Researcher: A tyrosine sits on a helix in this site, with lysines nearby. The target is a DUF3775 domain-containing protein from Cupriavidus.

Its sequence is: MTPNLRKTIDELVRLDRQRRAGGANSQQIPTILAGPDAVETLLATLSAEDFIYVKALMHYGRGDDFGHDAPFSKYLEWTTTNLNDGSVAYLAGKNLSEELPAGLKKLGL

The starting design, an 83-residue minibinder, is: SVELSPRVRAMLEKIASSDNPKQAIKTADTMIERLRRALIRTLAKGDSRQIERVVLEIQAALRAKHDAAEKLERQMAAEQAAQ

Folding the sequences together gives this model.
Amino acid sequence: MTPNLRKTIDELVRLDRQRRAGGANSQQIPTILAGPDAVETLLATLSAEDFIYVKALMHYGRGDDFGHDAPFSKYLEWTTTNLNDGSVAYLAGKNLSEELPAGLKKLGL
Amino acid sequence: SVELSPRVRAMLEKIASSDNPKQAIKTADTMIERLRRALIRTLAKGDSRQIERVVLEIQAALRAKHDAAEKLERQMAAEQAAQ
């Protein structure tokens, strides 16, 4: 994982925490007026390689796709073959602020 | 809790029940865009009750979009496994 991708993952986590903080719907108005979702917007800027890494990292952190002991390389391989036109919207809907840090922890990062 | 408009509620149910999740994502995107424009108009009028409703409608449409994207993900994974 590159330093630039790590910074992007940290920003995705921050943005997901921000949108989930909730409480005051009026605090969401400037974000909604600028675009549909800041997390989705950032994901849409990623290269295919970086997007595959982030999607695989989310599933790895969640841990329920290939059993407890499946290596990260298995998640990368599956993710590469399972991309589709809806993958950005799919990943934007996930609990990135919990699952991305969990995946990083499992990798010792 | 704030009630969503009957029209928006009907559209969300249509998205959620769709057999075509790729089209459902596009429908949700169109709906979100229209609601965002409605939010701008409602803000200009200063109608705080309508502002709250439209914000909640946009949030519900985003959730419907994300749910449709998950259906597409499962559909594509099942198609891959069948090949």
């Amino acid at each position: 994982m590159t330093p630039n991708l790590r910074k992007t993952i940290d920003e995705l986590v921050r943005l997901d925490r921000q949108r989930r903080a909730g409480g005051a719907n009026s605090q969401q108005i400037p974000t909604i007026l600028a675009g549909p979702d800041a997390v989705e917007t950032l994901l849409a800027t990623l290269s295919a390689e970086d997007f595959i890494y982030v999607k695989a990292l989310m599933h790895y952190g969640r841990g329920d796709d290939f059993g407890h002991d499946a290596p990260f390389s298995k998640y990368l391989e599956w993710t590469t073959t399972n991309l589709n036109d809806g993958s950005v919207a799919y990943l934007a809907g996930k609990n990135l602020s919990e699952e991305l840090p969990a995946g990083l922890k499992k990798l010792g990062l | 809790s704030v009630e969503l408009s009957p029209r928006v509620r009907a559209m969300l149910e249509k998205i959620a029940s769709s057999d075509n999740p790729k089209q459902a994502i596009k429908t949700a995107d169109t709906m979100i865009e229209r609601l965002r424009r409605a939010l701008i108009r409602t803000l200009a009028k200063g109608d705080s009750r309508q502002i709250e409703r439209v914000v909640l409608e946009i949030q519900a449409a985003l959730r419907a979009k994300h749910d449709a994207a998950e259906k597409l993900e499962r559909q594509m994974a099942a198609e891959q496994a069948a090949q």

What kind of evidence do we have?

Modeller: Every structure and binding outcome here is computed, not measured. Each mutant of the binder is made from, and compared with, the baseline, meaning the best design so far.

Researcher: What happens with Leu39 to Gln, Ile40 to Lys and Leu56 to Ala?

Modeller: The mutant ranks worse. In binder helix 2, Gln39 keeps contact with target Leu33 and hydrogen-bonds to the backbone of target Pro30, but Lys40 lets go of Leu33. Ala56 loses a faint touch with target Asn25, and the binder's Leu43 and Ile58 also lose their packing. This greasy patch probably prefers nonpolar partners.

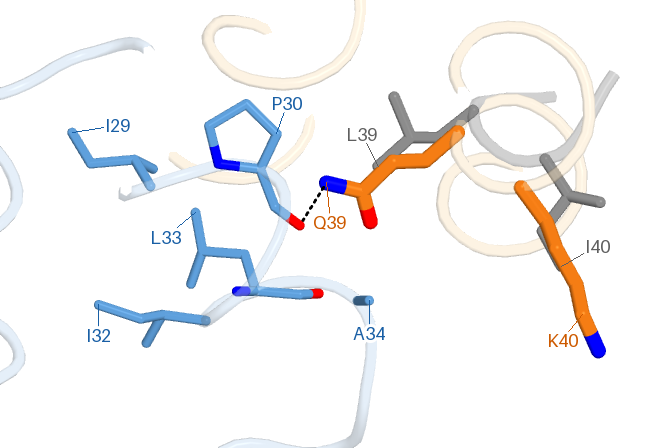
Leu39 to Gln and Ile40 to Lys near target Pro30 and Leu33, with old side chains gray, new ones orange and target residues blue. Only one of the repeated predictions is pictured each time, with dashes for its possible hydrogen bonds; the discussion ignores those that don't recur across predictions.

Researcher: And Leu72 to Gly, in helix 3?

Modeller: It is predicted to impair binding. Leucine rests against target Asn84, which glycine hardly reaches, and contacts shift elsewhere. Glycine may also loosen the helix.

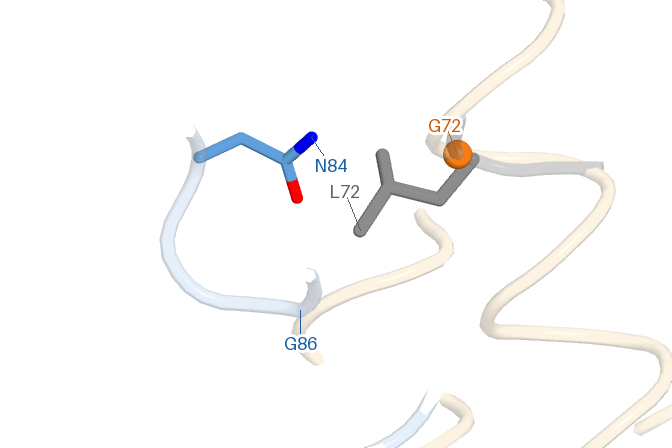
Leu72 to Gly beside target Asn84 and Gly86.

Researcher: How about Leu56 to His, Leu62 to Ile and Ala69 to Ile?

Modeller: That ranks far worse, with no reliable placement on the target. In the baseline, Leu62 meets target Pro36 and Ala69 nestles against target Ala89 and Tyr90. Branched isoleucine might crowd either spot, but the mutations cannot be separated.

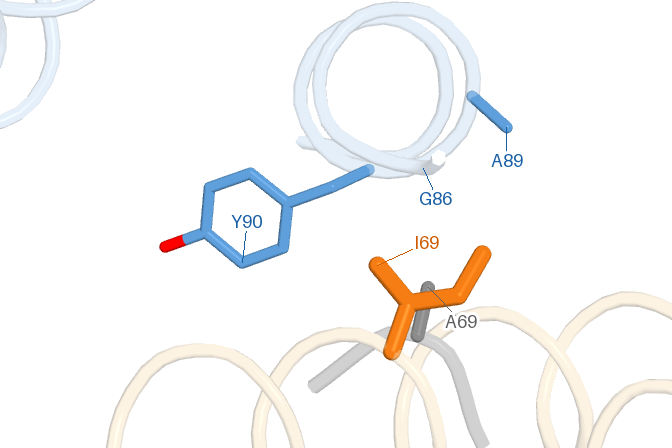
Ala69 to Ile beside target Gly86, Ala89 and Tyr90.

Researcher: Ile32 to Met, Leu39 to Asp and Glu73 to Gln?

Modeller: This mutant ranks far worse, and its docking is uncertain. The binder's Ile32 and Leu39 normally cover target Pro36 and Leu33, while Glu73 pairs with target Lys55. Putting charge on a nonpolar patch and removing it from a salt bridge could both hurt.

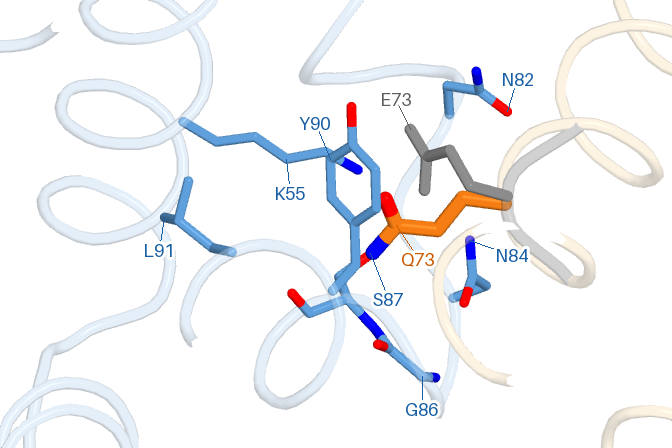
Glu73 to Gln, overlaid on the baseline pose, near target Lys55, Asn84 and Tyr90.

Researcher: What of Ala69 to His, Leu72 to Arg and Ala77 to Ser?

Modeller: Together they are predicted to impair binding greatly. His69 adds contact with target Gly86, Ser77 meets target Trp78, and Arg72 forms a salt bridge with target Asp85. However, binder Lys22 loses its own bridge to Asp85, and binder Arg36 loses a hydrogen bond to the target backbone. New contacts need not mean a better fit.

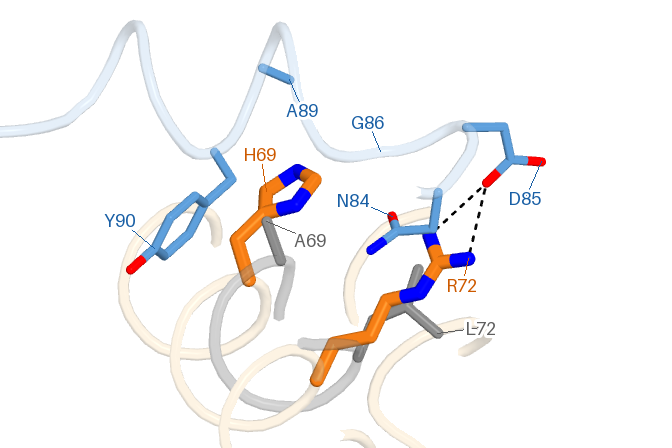
Ala69 to His and Leu72 to Arg near target Asp85, Ala89 and Tyr90.

Researcher: Ala77 to Glu alone?

Modeller: It ranks about the same and is not kept. Glutamate leans on target Trp78, which alanine only grazes, to no evident benefit.

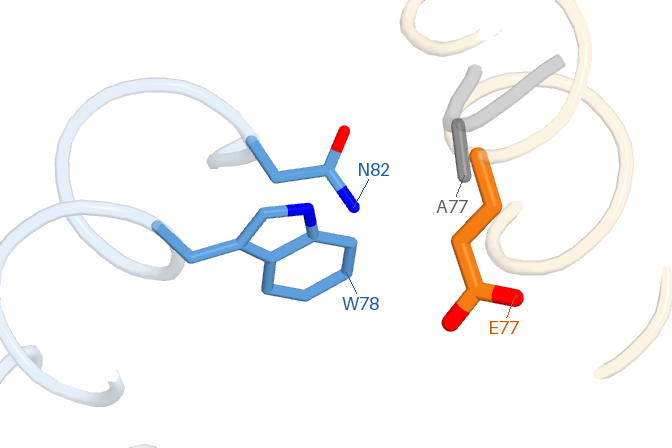
Ala77 to Glu beside target Trp78 and Asn82.

Researcher: What does Lys65 to Val do?

Modeller: It ranks far worse, leaving no dependable model of the complex. Lysine forms a salt bridge from helix 3 to target Glu40. Short, uncharged valine cannot, which suggests that this pairing matters.

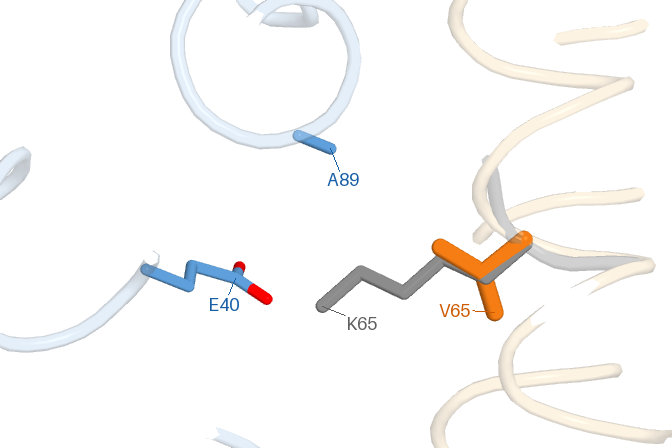
Lys65 to Val, overlaid on the baseline pose, near target Glu40 and Ala89.

Researcher: And its neighbour, His66 to Tyr?

Modeller: This is predicted to improve binding and becomes the baseline. Tyrosine keeps histidine's contacts with target Ala92 and Gly93, extends to target Ala89, and hydrogen-bonds to target Asp37 and Glu40. Its ring seems to cover the small residues while its hydroxyl reaches the acidic ones.

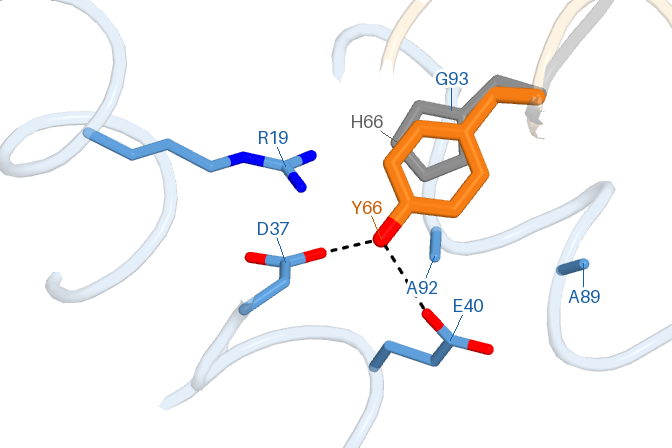
His66 to Tyr among target Asp37, Glu40, Ala92 and Gly93.

Researcher: From there, Ile32 to Trp, Tyr66 to Val and Glu70 to Gln?

Modeller: The mutant ranks far worse and cannot be placed with confidence. Valine lacks tyrosine's hydroxyl, glutamine lacks the charge that pairs Glu70 with target Lys94, and tryptophan might crowd target Pro36. Any of these could contribute.

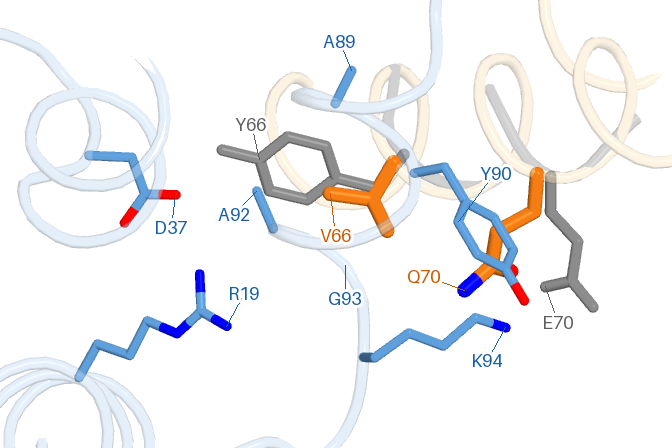
Tyr66 to Val and Glu70 to Gln, overlaid on the baseline pose, near target Asp37, Tyr90 and Lys94.

Researcher: Glu52 to Ile, Lys65 to Asp and Glu70 to Thr?

Modeller: These rank far worse, with the binding mode unresolved. Glu52 only skims target Ala24, so the likelier causes are Asp65 facing the like-charged target Glu40 and Thr70 forfeiting the bridge to target Lys94.

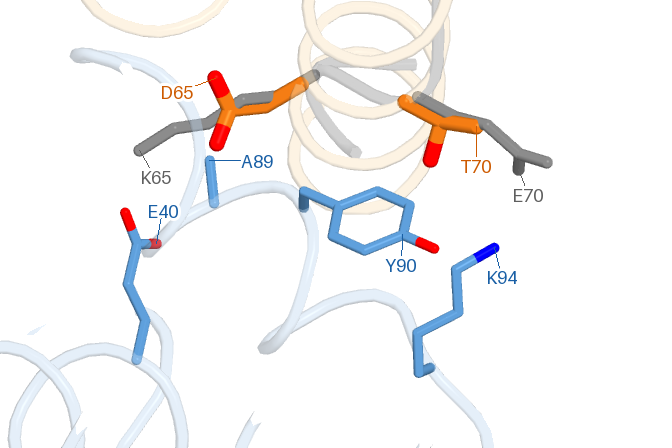
Lys65 to Asp and Glu70 to Thr, overlaid on the baseline pose, near target Glu40 and Lys94.

Researcher: How does Ala77 to Glu fare with Tyr66 present?

Modeller: The ranking is again essentially unchanged, so alanine stays. Glutamate meets target Trp78 as before, and that contact apparently adds little.

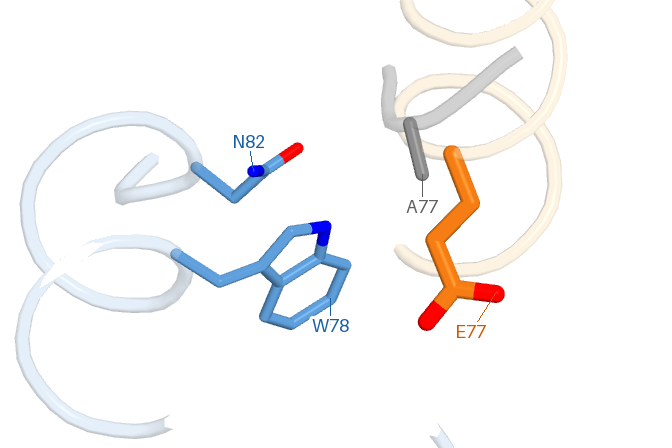
Ala77 to Glu near target Trp78 and Asn82.

Researcher: Ile58 to Thr, in helix 3?

Modeller: That ranks worse. Threonine still touches target Ile32, but the binder's Ile32 and Leu62 come away from target Pro36, despite gains elsewhere. A smaller, more polar side chain may unsettle this nonpolar cluster.

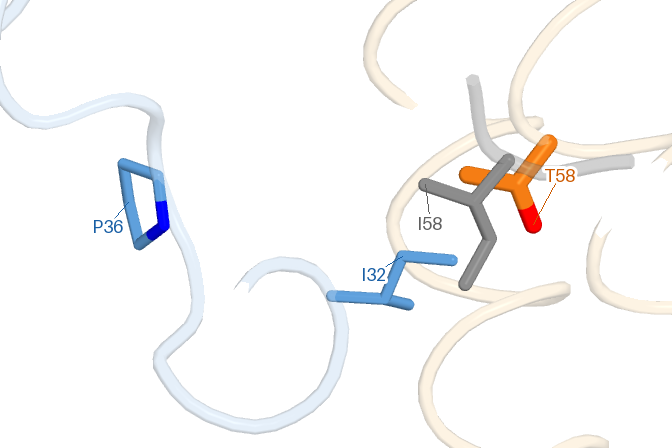
Ile58 to Thr beside target Ile32 and Pro36.

Researcher: What about Tyr66 to Asp, Glu70 to Trp and Gln80 to Tyr?

Modeller: They are predicted to impair binding severely, and no trustworthy arrangement emerges. Asp66 would bring negative charge toward target Asp37 and Glu40, and Trp70 cannot form a salt bridge with target Lys94. Gln80 only brushes target Thr81 and Asn82, so its part is unclear.

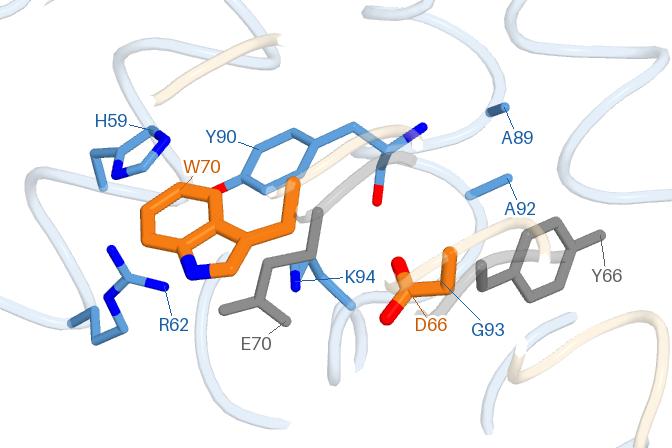
Tyr66 to Asp and Glu70 to Trp near target Tyr90, Gly93 and Lys94.

Researcher: Glu52 to Asp, Tyr66 to Gln and Glu70 to Lys?

Modeller: This combination ranks far worse. Asp52 finds no lasting partner, Gln66 retains only target Gly93, and Lys70, still against target Tyr90, sits close to target Lys94. Repulsion and the lost tyrosine hydrogen bonds are plausible causes.

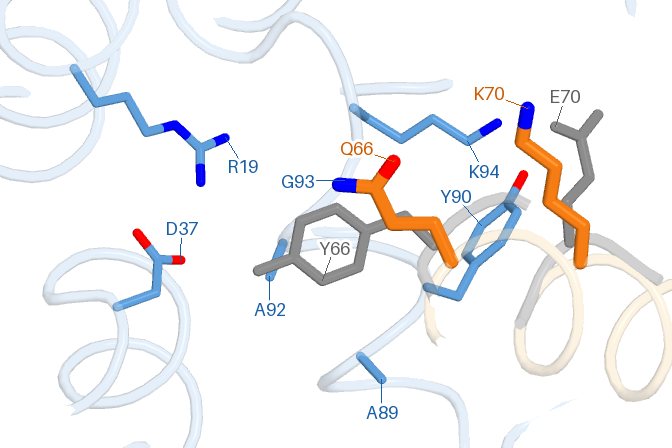
Tyr66 to Gln and Glu70 to Lys near target Tyr90, Gly93 and Lys94.

Researcher: Glu52 to Asp, Glu70 to Asp and Leu72 to Tyr?

Modeller: The mutant ranks better, and all three mutations enter the baseline. Asp52 now hydrogen-bonds to target Asn25. Asp70 leaves target Tyr90 but keeps the bridge to target Lys94. Where Leu72 makes only glancing contact, Tyr72 lies against target Gly86 and hydrogen-bonds to target Asp85. The added hydrogen bonds may explain the gain, though no single mutation can take the credit.

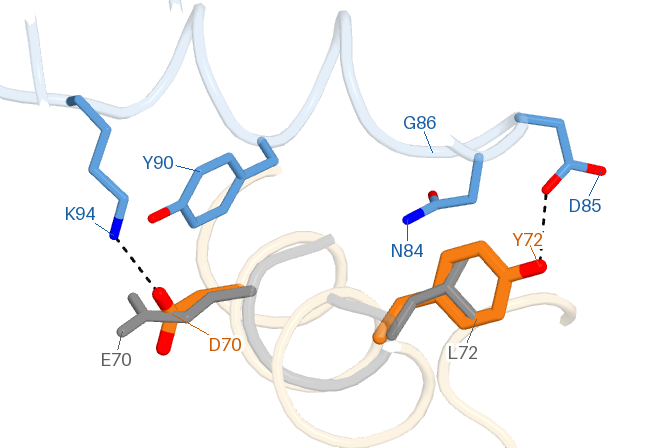
Leu72 to Tyr and Glu70 to Asp near target Asp85, Gly86 and Lys94.

Researcher: And Ala69 to Glu?

Modeller: It ranks far worse, without a credible docked structure. The space against target Ala89 and Tyr90 is probably too tight for glutamate, consistent with the mutants carrying isoleucine or histidine here.

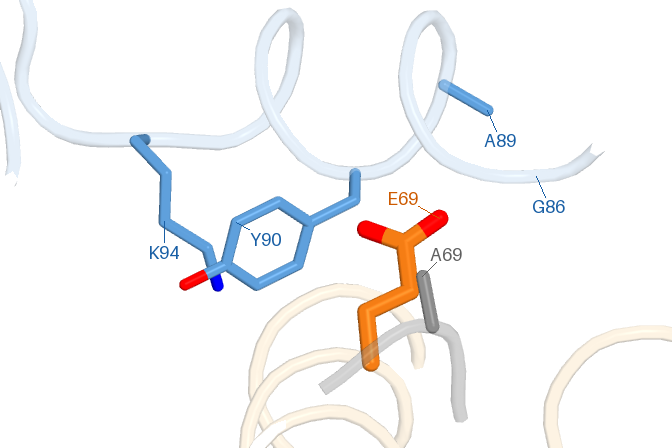
Ala69 to Glu beside target Ala89 and Tyr90.

Researcher: Glu73 to Asn?

Modeller: It is predicted to impair binding sharply. Asparagine still touches target Tyr90 but loses the salt bridge to target Lys55 and the hydrogen bond to target Asn84. Glutamate's charge and reach both seem useful.

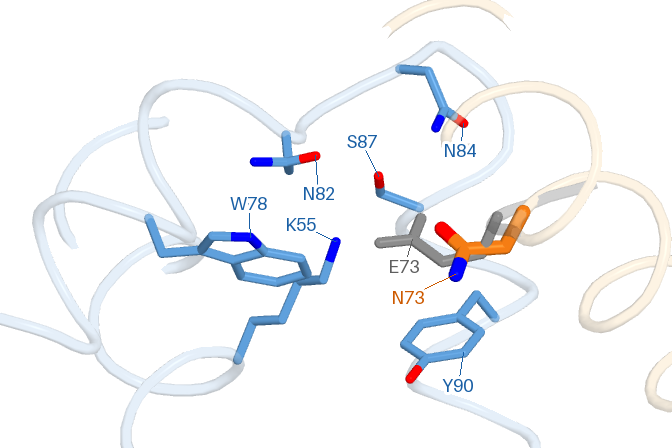
Glu73 to Asn near target Lys55, Asn84 and Tyr90.

Researcher: Which design comes out best overall?

Modeller: The one carrying Glu52 to Asp, His66 to Tyr, Glu70 to Asp and Leu72 to Tyr. It ranks far better than the start, and its interface is predicted with confidence.

Its sequence is: SVELSPRVRAMLEKIASSDNPKQAIKTADTMIERLRRALIRTLAKGDSRQIDRVVLEIQAALRAKYDAADKYERQMAAEQAAQ

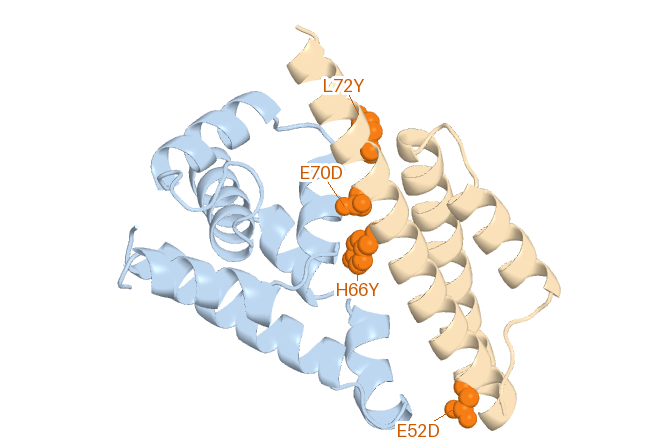
The final complex, with the target pale blue, the binder pale orange and side chains that differ from the start as orange spheres.

Researcher: So what does this target want from a binder?

Modeller: The predictions favor matched charges along binder helix 3: Lys65 for target Glu40, Glu73 for target Lys55 and, judging only from combined mutations, an acid at 70 for target Lys94. Between them, they favor a small alanine at 69 and a tyrosine at 66 that reaches target Asp37 and Glu40. The binder's Asp52 and Tyr72 add hydrogen bonds, although their benefit appears only jointly with Asp70, while position 77 accepts alanine or glutamate.

The target's Ile29, Ile32, Leu33 and Pro36 appear best covered by nonpolar side chains at binder positions 32, 39, 40, 43, 55, 58 and 62. The predictions disfavor polar replacements in that cluster, bulk at 69, glycine at 72, and neutralizing or reversing the charges at 65, 70 and 73.